Designing a minibinder against ribosome-binding factor A

A phenylalanine on a beta strand is the landmark of this site on ribosome-binding factor A from the Parcubacteria group. Nearby lie neighboring strand residues, a loop and one face of a helix. The binder is a helical miniprotein of 66 residues.

Target sequence: MRKRQRTESLIQELASGFIAEHTTGKSLLTVVDVRLSSDQRTARIFVSVFPHEHEGEAQSFLTRQGREFRGYMMEHARLMHVPFMEFVVGSSVV

Starting binder: QSELEELKEEIKKIMRLIKKRKGSKYRSRFAKKALEQVKRFLENYGNSEEYKELLRMLEEAFKKYQ

The two are predicted to dock like this:
Amino acid sequence: MRKRQRTESLIQELASGFIAEHTTGKSLLTVVDVRLSSDQRTARIFVSVFPHEHEGEAQSFLTRQGREFRGYMMEHARLMHVPFMEFVVGSSVV
Amino acid sequence: QSELEELKEEIKKIMRLIKKRKGSKYRSRFAKKALEQVKRFLENYGNSEEYKELLRMLEEAFKKYQ
């Protein structure tokens, strides 16, 4: 197993847990992929949203939570370097 | 088209994306977490028998990622 894939799985696990703790349950938010950049300084977290009409609200929610999620990652991930994370919502994840 | 059918199609899409994740150990963790998110959402939709049956079908489908 490559280290990159292991890190991507860890990020997915923690992002999914973070979303579950902070969502109201009005929309289904599912982390469907995580992609690290080649230098591993950034990670894109791809999120599918149902119903489709709530994608804008989900993007705004995730953007507002970015600083708190980074803190969550730093506390729980035990990574030497926590990458900068960008949430990508909607049709681009397919 | 009913909201239930739209939800079924979304879940099928999620399942296809999860299957693209290789590596059996990490795929199982990814699938388990995704199922938990779907379960939480369905609980907020109430306890209708239609949604409970869908949850049971999803749990059976996810067993192969154990």

Every structure and every effect on binding here comes from a model's predictions, not from measurement. Each mutant is built from and compared with the baseline, the best design so far. Substitutions always alter the binder, while three-letter names denote target residues unless marked as the binder's.

1. Problem: Asparagine 44, in the binder's second helix, grazes Gly25 in the target's loop. Can you tell me whether asparagine 44 to tyrosine improves or worsens predicted binding? Solution: Neither; it looks neutral. The tyrosine finds no lasting partner, so its ring probably adds little. The baseline stands.

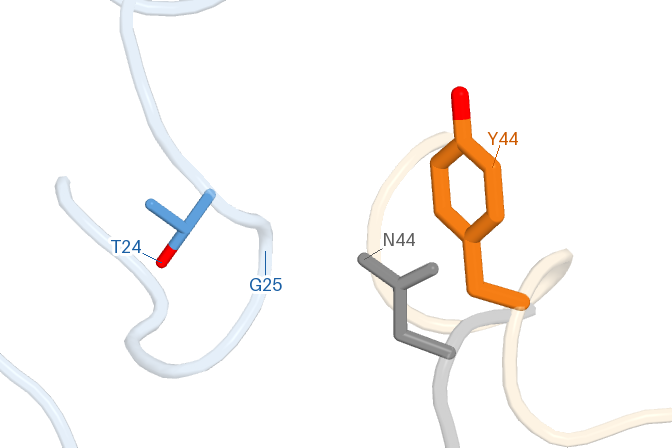
Asparagine 44 to tyrosine near Thr24 and Gly25, with the old side chain gray, the new one orange and target residues blue. In every panel, a dashed line is a polar contact in that particular model; the text counts only contacts that most of the models share.

2. Problem: Tyrosine 45, also in the second helix, brushes Phe50. Consider tyrosine 45 to arginine. Does it raise, lower, or preserve predicted binding? Solution: Raises it. The arginine hydrogen-bonds to the Lys26 backbone, and the binder's Glu10 gains a bond to His52. A long hydrogen-bond donor seems well suited to reaching the loop. This mutant becomes the baseline.

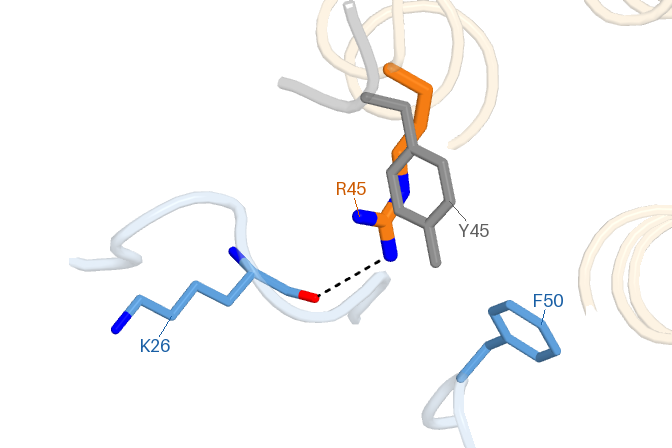
Tyrosine 45 to arginine, with Lys26 and Phe50.

3. Problem: Phenylalanine 41, in the second helix, rests against Ser27, Leu28 and Phe50. Real talk, is phenylalanine 41 to valine bad news for binding? Solution: No, good news: predicted binding rises. Valine touches Gly25, Leu28 and Phe50, and the binder shifts. Its Glu6 now meets Pro51 and takes over bonding to His52 from its Glu10, while its Ile14 leaves Thr30 and Val32. A smaller nonpolar side chain may let the helices seat better. The valine is kept.

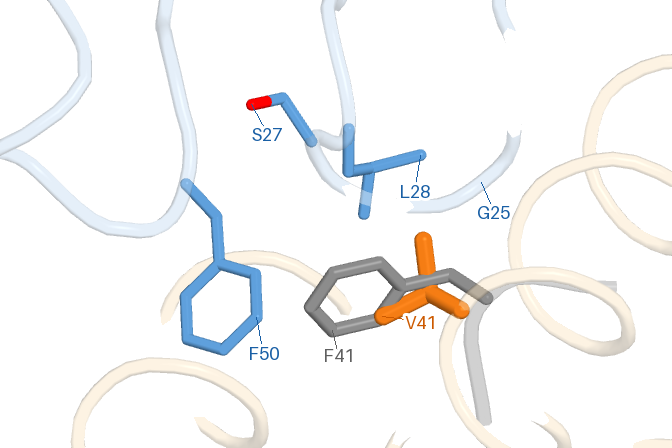
Phenylalanine 41 to valine near Gly25, Ser27, Leu28 and Phe50, with the old binder overlaid on the new pose.

4. Problem: Arginine 21, in a binder loop, skims Gln12 on the target's helix. In the second helix, tyrosine 26 leans on Glu13 and arginine 29 grazes it. Do arginine 21 to lysine, tyrosine 26 to histidine and arginine 29 to phenylalanine improve or worsen predicted binding? Solution: They improve it. Lysine hydrogen-bonds to Gln12, histidine hydrogen-bonds to Glu13, and phenylalanine lies against Glu13. The binder's Ile14 also regains Thr30. A better match to this polar helix face is plausible, though no substitution can be credited alone. All three carry forward.

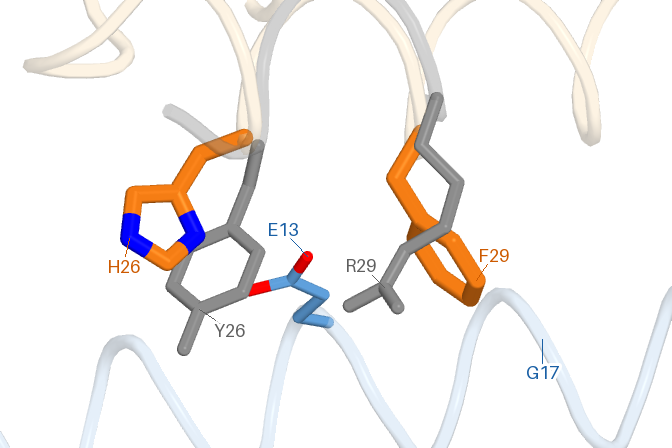
Tyrosine 26 to histidine and arginine 29 to phenylalanine, with Glu13 and Gly17.

5. Problem: In the first helix, glutamate 3 touches Phe50 and lysine 13 hydrogen-bonds to Ser48; in the second, phenylalanine 30 covers Ser16. Consider glutamate 3 to tryptophan, lysine 13 to leucine and phenylalanine 30 to histidine. Do they raise, lower, or preserve predicted binding? Solution: They lower it. Tryptophan keeps Phe50, but leucine and histidine make only glancing contact. The binder's His26 and Arg45 also lose their hydrogen bonds, so the cost may be spread widely. The baseline stays.

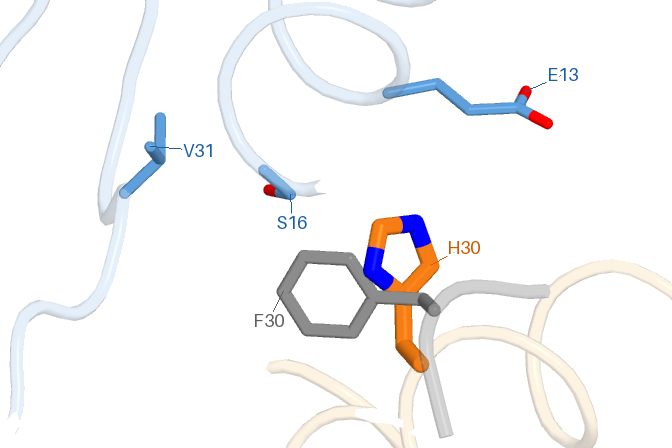
Phenylalanine 30 to histidine, with Glu13, Ser16 and Val31.

6. Problem: Glutamate 3, leucine 7 and glutamate 10 line the first helix against Phe50, and the last also touches Leu28 and hydrogen-bonds to Thr30 and Ser48. Are glutamate 3 to isoleucine, leucine 7 to tyrosine and glutamate 10 to aspartate bad news? Solution: Yes, predicted binding suffers badly, and the model cannot place the binder reliably. Tyrosine might crowd Phe50, or aspartate fall short of the strands, but neither idea is tested alone. None is kept.

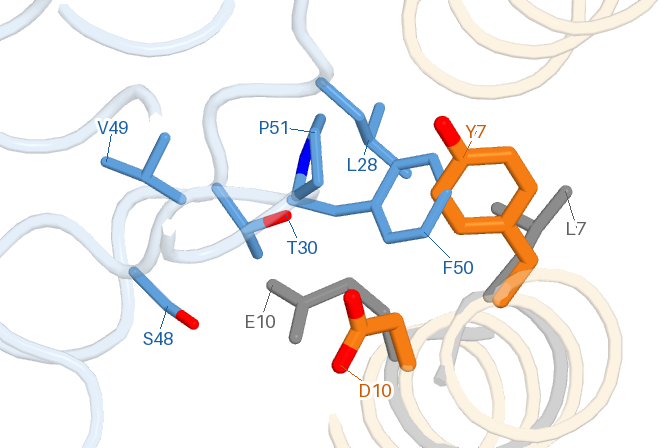
Glutamate 10 to aspartate and leucine 7 to tyrosine, overlaid on the earlier pose near Leu28, Thr30, Ser48 and Phe50.

7. Problem: Glutamate 6, in the first helix, touches Phe50 and Pro51 and hydrogen-bonds to His52, close to the like-charged Glu53. Leucine 7 meets Phe50, and lysine 21 bonds to Gln12. Do glutamate 6 to aspartate, leucine 7 to alanine and lysine 21 to arginine improve or worsen predicted binding? Solution: They worsen it. Both shorter residues still reach Phe50, and arginine forms a salt bridge with Glu13. However, the binder moves, and its His26 and Phe29 lose Glu13, perhaps displaced by the arginine. The baseline holds.

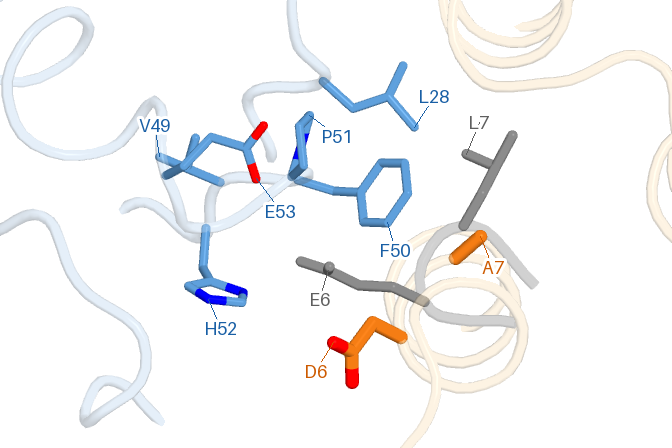
Glutamate 6 to aspartate and leucine 7 to alanine, with Leu28 and Val49 through Glu53.

8. Problem: Along the second helix, lysine 33 lies over Gly17 and Ala20, asparagine 44 bonds to the backbone of Thr24 and Gly25, and arginine 45 to that of Lys26. Consider lysine 33 to leucine, asparagine 44 to aspartate and arginine 45 to phenylalanine. What happens to predicted binding? Solution: It falls. Leucine touches Ser16 and Ala20, aspartate Lys26, and phenylalanine Phe50. The old loop bonds vanish, as does the one from the binder's Gln37 to Leu29. New loop bonds from its Arg40 apparently cannot compensate. The mutant is dropped.

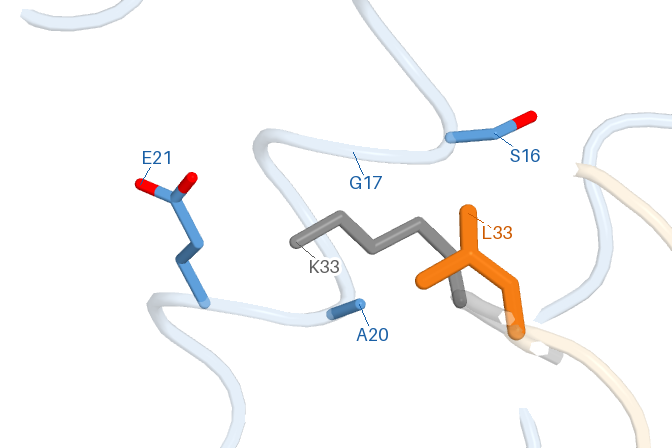
Lysine 33 to leucine, with Ser16, Gly17, Ala20 and Glu21.

9. Problem: Glutamate 6 sits against Phe50 and Pro51 and bonds to His52. Real talk, is glutamate 6 to phenylalanine bad news? Solution: Yes, predicted binding drops sharply. No trustworthy arrangement emerges, so contacts cannot explain the result; a rigid ring may simply be too bulky here. Glutamate stays.

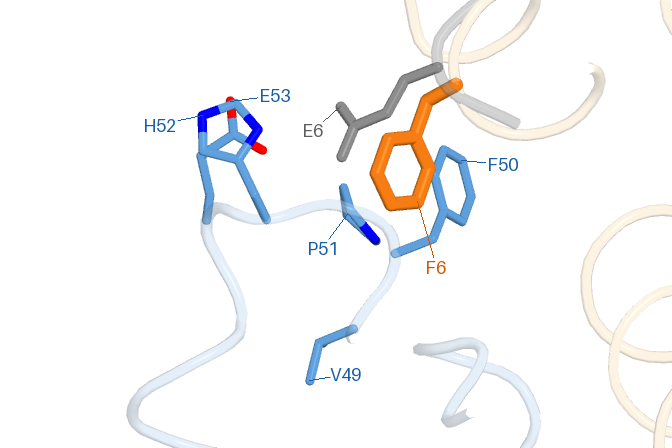
Glutamate 6 to phenylalanine, overlaid on the earlier pose beside Val49 through Glu53.

10. Problem: In the second helix, phenylalanine 29 touches Glu13, glutamine 37 touches Ala20 and Leu28 and bonds to the Leu29 backbone, and valine 41 meets Gly25, Leu28 and Phe50. Do phenylalanine 29 to lysine, glutamine 37 to serine and valine 41 to asparagine improve or worsen predicted binding? Solution: They worsen it greatly. Lysine has no stable partner, serine only brushes the target, and asparagine retains just Leu28 as the binder shifts. Serine is probably too short, and asparagine may be too polar. All are discarded.

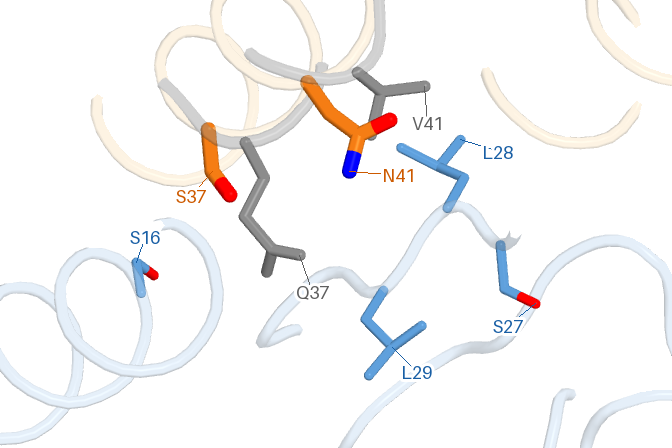
Valine 41 to asparagine and glutamine 37 to serine near Ser16, Ser27, Leu28 and Leu29, with the old binder overlaid on the new pose.

11. Problem: Lysine 13 hydrogen-bonds to Ser48 on a target strand. Consider lysine 13 to tryptophan. Does it raise, lower, or preserve predicted binding? Solution: Lowers it steeply. The ring lies against Val32 and Ser48 without the hydrogen bond. Its bulk or the lost charge may be responsible. The baseline is unchanged.

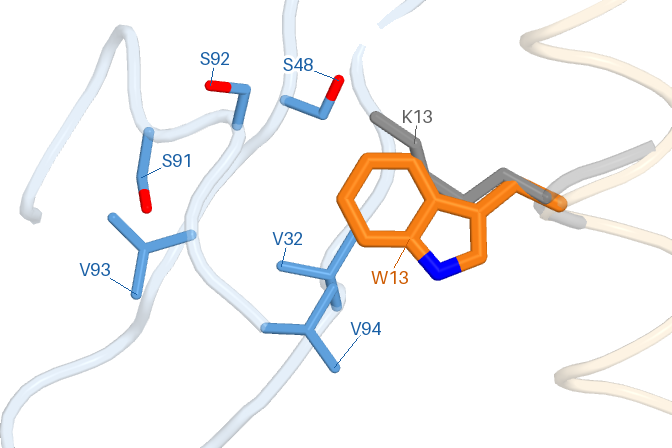
Lysine 13 to tryptophan, with Val32, Ser48 and Ser91 through Val94.

12. Problem: Take the same lysine, with its bond to Ser48. Is lysine 13 to arginine bad news? Solution: No, the prediction is neutral. Arginine touches Ser48 without bonding to it, suggesting that a long, flexible, positive side chain matters more than that bond. Lysine remains.

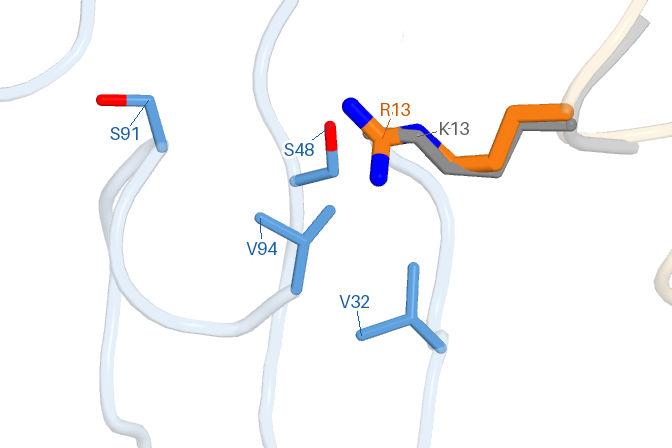
Lysine 13 to arginine, with Val32, Ser48, Ser91 and Val94.

13. Problem: Glutamate 3 touches Phe50, while in the second helix glutamate 36 skims Ala20 and valine 38 rests on Leu28. Can you tell me whether glutamate 3 to methionine, glutamate 36 to alanine and valine 38 to alanine improve or worsen predicted binding? Solution: They worsen it markedly. Methionine reaches Phe50 and Pro51, but alanine 36 has no regular partner and alanine 38 hardly meets Leu28. The binder's Ile14 also loses Thr30. Thinner nonpolar packing is one possible cause. None carries forward.

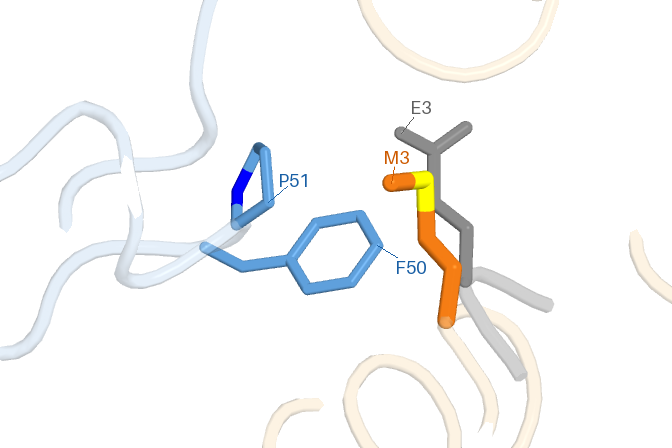
Glutamate 3 to methionine, with Phe50 and Pro51.

14. Problem: Along the first helix, glutamate 6 engages Phe50, Pro51 and His52, lysine 13 bonds to Ser48, and leucine 17 covers Val32. Consider glutamate 6 to methionine, lysine 13 to serine and leucine 17 to glutamate. What happens to predicted binding? Solution: It plunges, and the binder's position becomes uncertain. A charge against nonpolar Val32 could be costly, but the substitutions cannot be separated. The baseline stays.

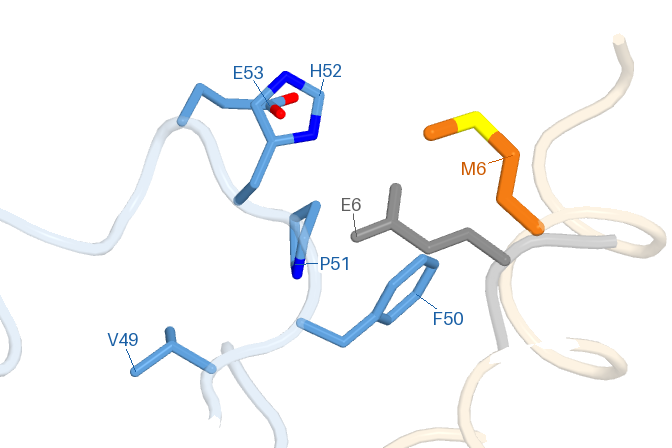
Glutamate 6 to methionine, with Val49 through Glu53.

15. Problem: Glutamate 3 touches Phe50; arginine 40, in the second helix, bonds to Thr23 and the Ala20 backbone; valine 41 meets Gly25, Leu28 and Phe50. Are glutamate 3 to tyrosine, arginine 40 to leucine and valine 41 to glutamine bad news? Solution: Yes, predicted binding suffers heavily. Tyrosine keeps Phe50, leucine loses hold of the target, and glutamine touches Leu28 and bonds to the Leu29 backbone. The binder shifts, and its Glu6 leaves Pro51 and His52. Swapping the polar and nonpolar roles of 40 and 41 likely mismatches both. The mutant is set aside.

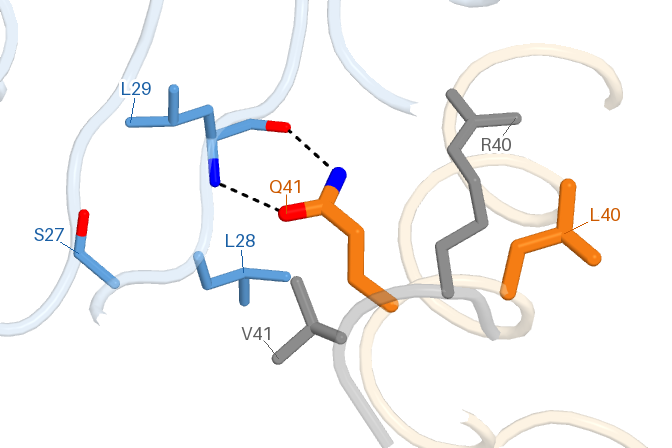
Valine 41 to glutamine and arginine 40 to leucine near Ser27, Leu28 and Leu29, with the old binder overlaid on the new pose.

16. Problem: Glutamate 6 bonds to His52, glutamate 10 to Thr30 and Ser48, and asparagine 44 to the target's loop backbone. Do glutamate 6 to glutamine, glutamate 10 to arginine and asparagine 44 to leucine improve or worsen predicted binding? Solution: They worsen it severely. Glutamine keeps only Phe50, arginine touches Leu28 and bonds to Ser48, and leucine lies against Gly25 and Lys26. The binder's Lys13 and Lys21 lose their hydrogen bonds too, so the accumulated polar losses may be to blame. Nothing is kept.

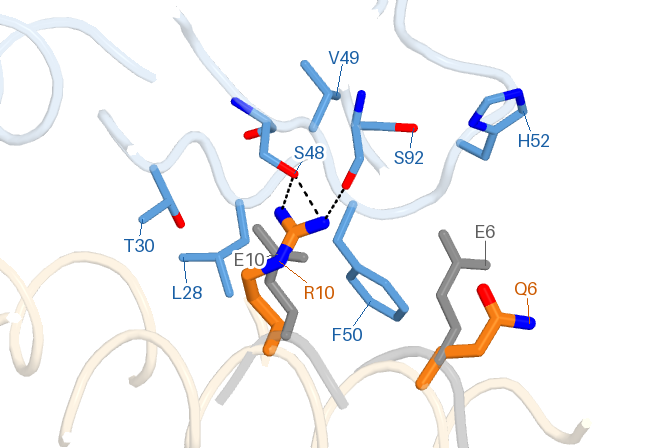
Glutamate 10 to arginine and glutamate 6 to glutamine, with Leu28, Thr30, Ser48, Phe50 and His52.

17. Problem: Isoleucine 14, in the first helix, sits on Leu28 and Thr30. Consider isoleucine 14 to methionine. Does it raise, lower, or preserve predicted binding? Solution: Lowers it. Methionine keeps both partners and the binder's Lys21 gains bonds to Ser9, but its Val41 loses Phe50 and its Glu6 loses Pro51. The compact, branched isoleucine may brace the interface better, and it stays.

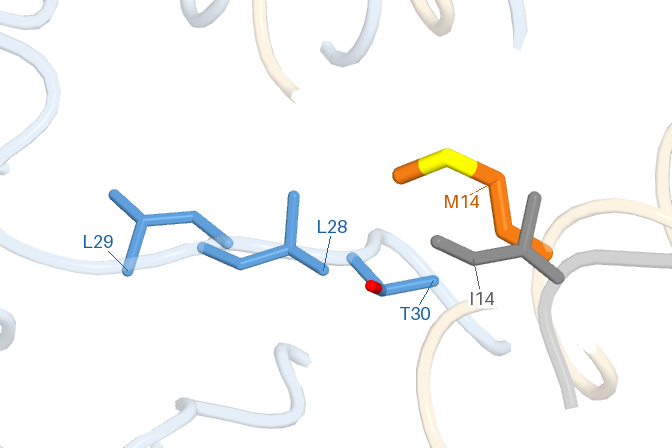
Isoleucine 14 to methionine, with Leu28, Leu29 and Thr30.

18. Problem: Glutamate 10 touches Leu28 and Phe50 and bonds to Thr30 and Ser48. Real talk, is glutamate 10 to lysine bad news? Solution: Yes, predicted binding suffers. Lysine keeps Phe50 and Ser48 but gives up Leu28 and Thr30. As with arginine here, the binder's Lys13 loses Ser48, hinting that positive charges a helical turn apart interfere. Glutamate remains.

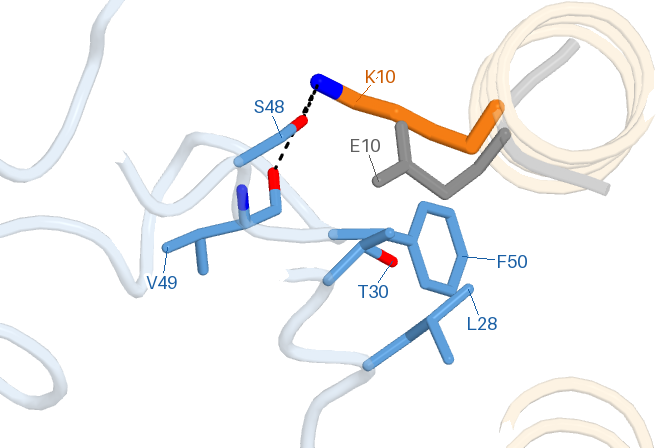
Glutamate 10 to lysine, with Leu28, Thr30, Ser48, Val49 and Phe50.

19. Problem: Glutamate 6 engages Phe50, Pro51 and His52 near Glu53, phenylalanine 30 covers Ser16, and arginine 40 bonds to Ala20 and Thr23. Do glutamate 6 to leucine, phenylalanine 30 to leucine and arginine 40 to lysine improve or worsen predicted binding? Solution: They improve it. Leucine 6 rests on Phe50, leucine 30 meets Gln12 and Glu13, and lysine bonds to the backbone of Ala20, Glu21 and Thr23. The binder's Lys13, Ile14 and Leu17 gain Val93, although its Glu10 loses Leu28 and Thr30. Relief of repulsion from Glu53, the lysine's bonds and the added packing could each contribute. All three are kept.

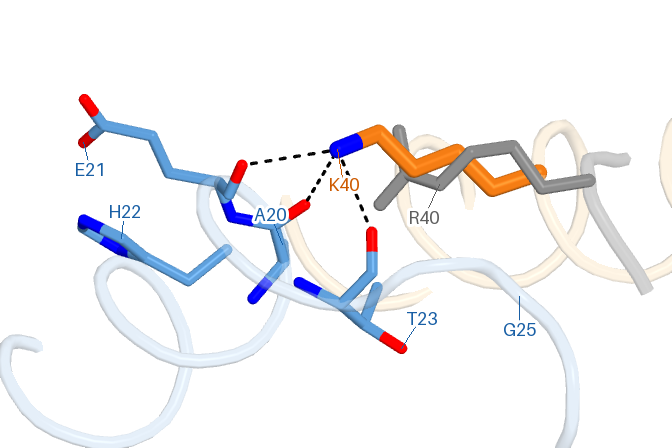
Arginine 40 to lysine, with Ala20 through Thr23 and Gly25.

This last mutant is the best design overall, predicted to bind far better than the starting binder, with a confidently modelled interface.

Final binder: QSELELLKEEIKKIMRLIKKKKGSKHRSFLAKKALEQVKKVLENRGNSEEYKELLRMLEEAFKKYQ

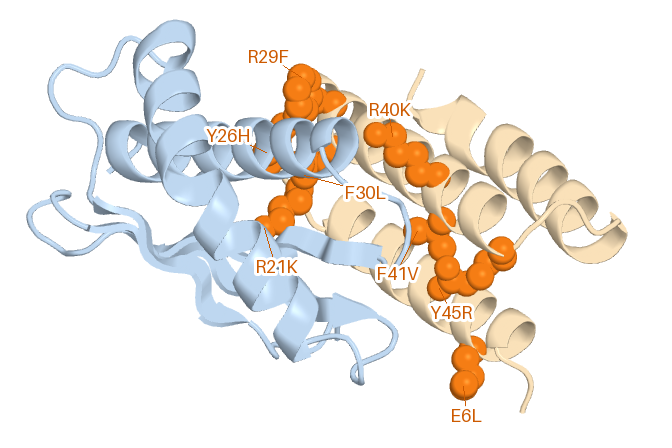
The final complex, with the target pale blue, the binder pale orange and side chains that differ from the start as orange spheres.

What does this target want? Over its strands, the predictions favor modestly sized nonpolar binder residues: leucines 6 and 7 against Phe50, isoleucine 14 and valines 38 and 41 against Leu28, and leucine 17 against Val32 and Val93. They also favor glutamate at 10 and lysine or arginine at 13.

Around the target's loop and the adjoining backbone, they favor long hydrogen-bond donors at binder positions 37, 40 and 45. Along its helix, the favored combination is lysine 21 and histidine 26 bonding to Gln12 and Glu13, with phenylalanine 29, leucine 30 and lysine 33 lying alongside.

Single substitutions argue against phenylalanine at 6 or 41, lysine at 10, tryptophan at 13 and methionine at 14. With less certainty, since they come only in combinations, the predictions also disfavor short side chains at 37 and 38, an acid at 17, leucine at 40 and polar residues at 41.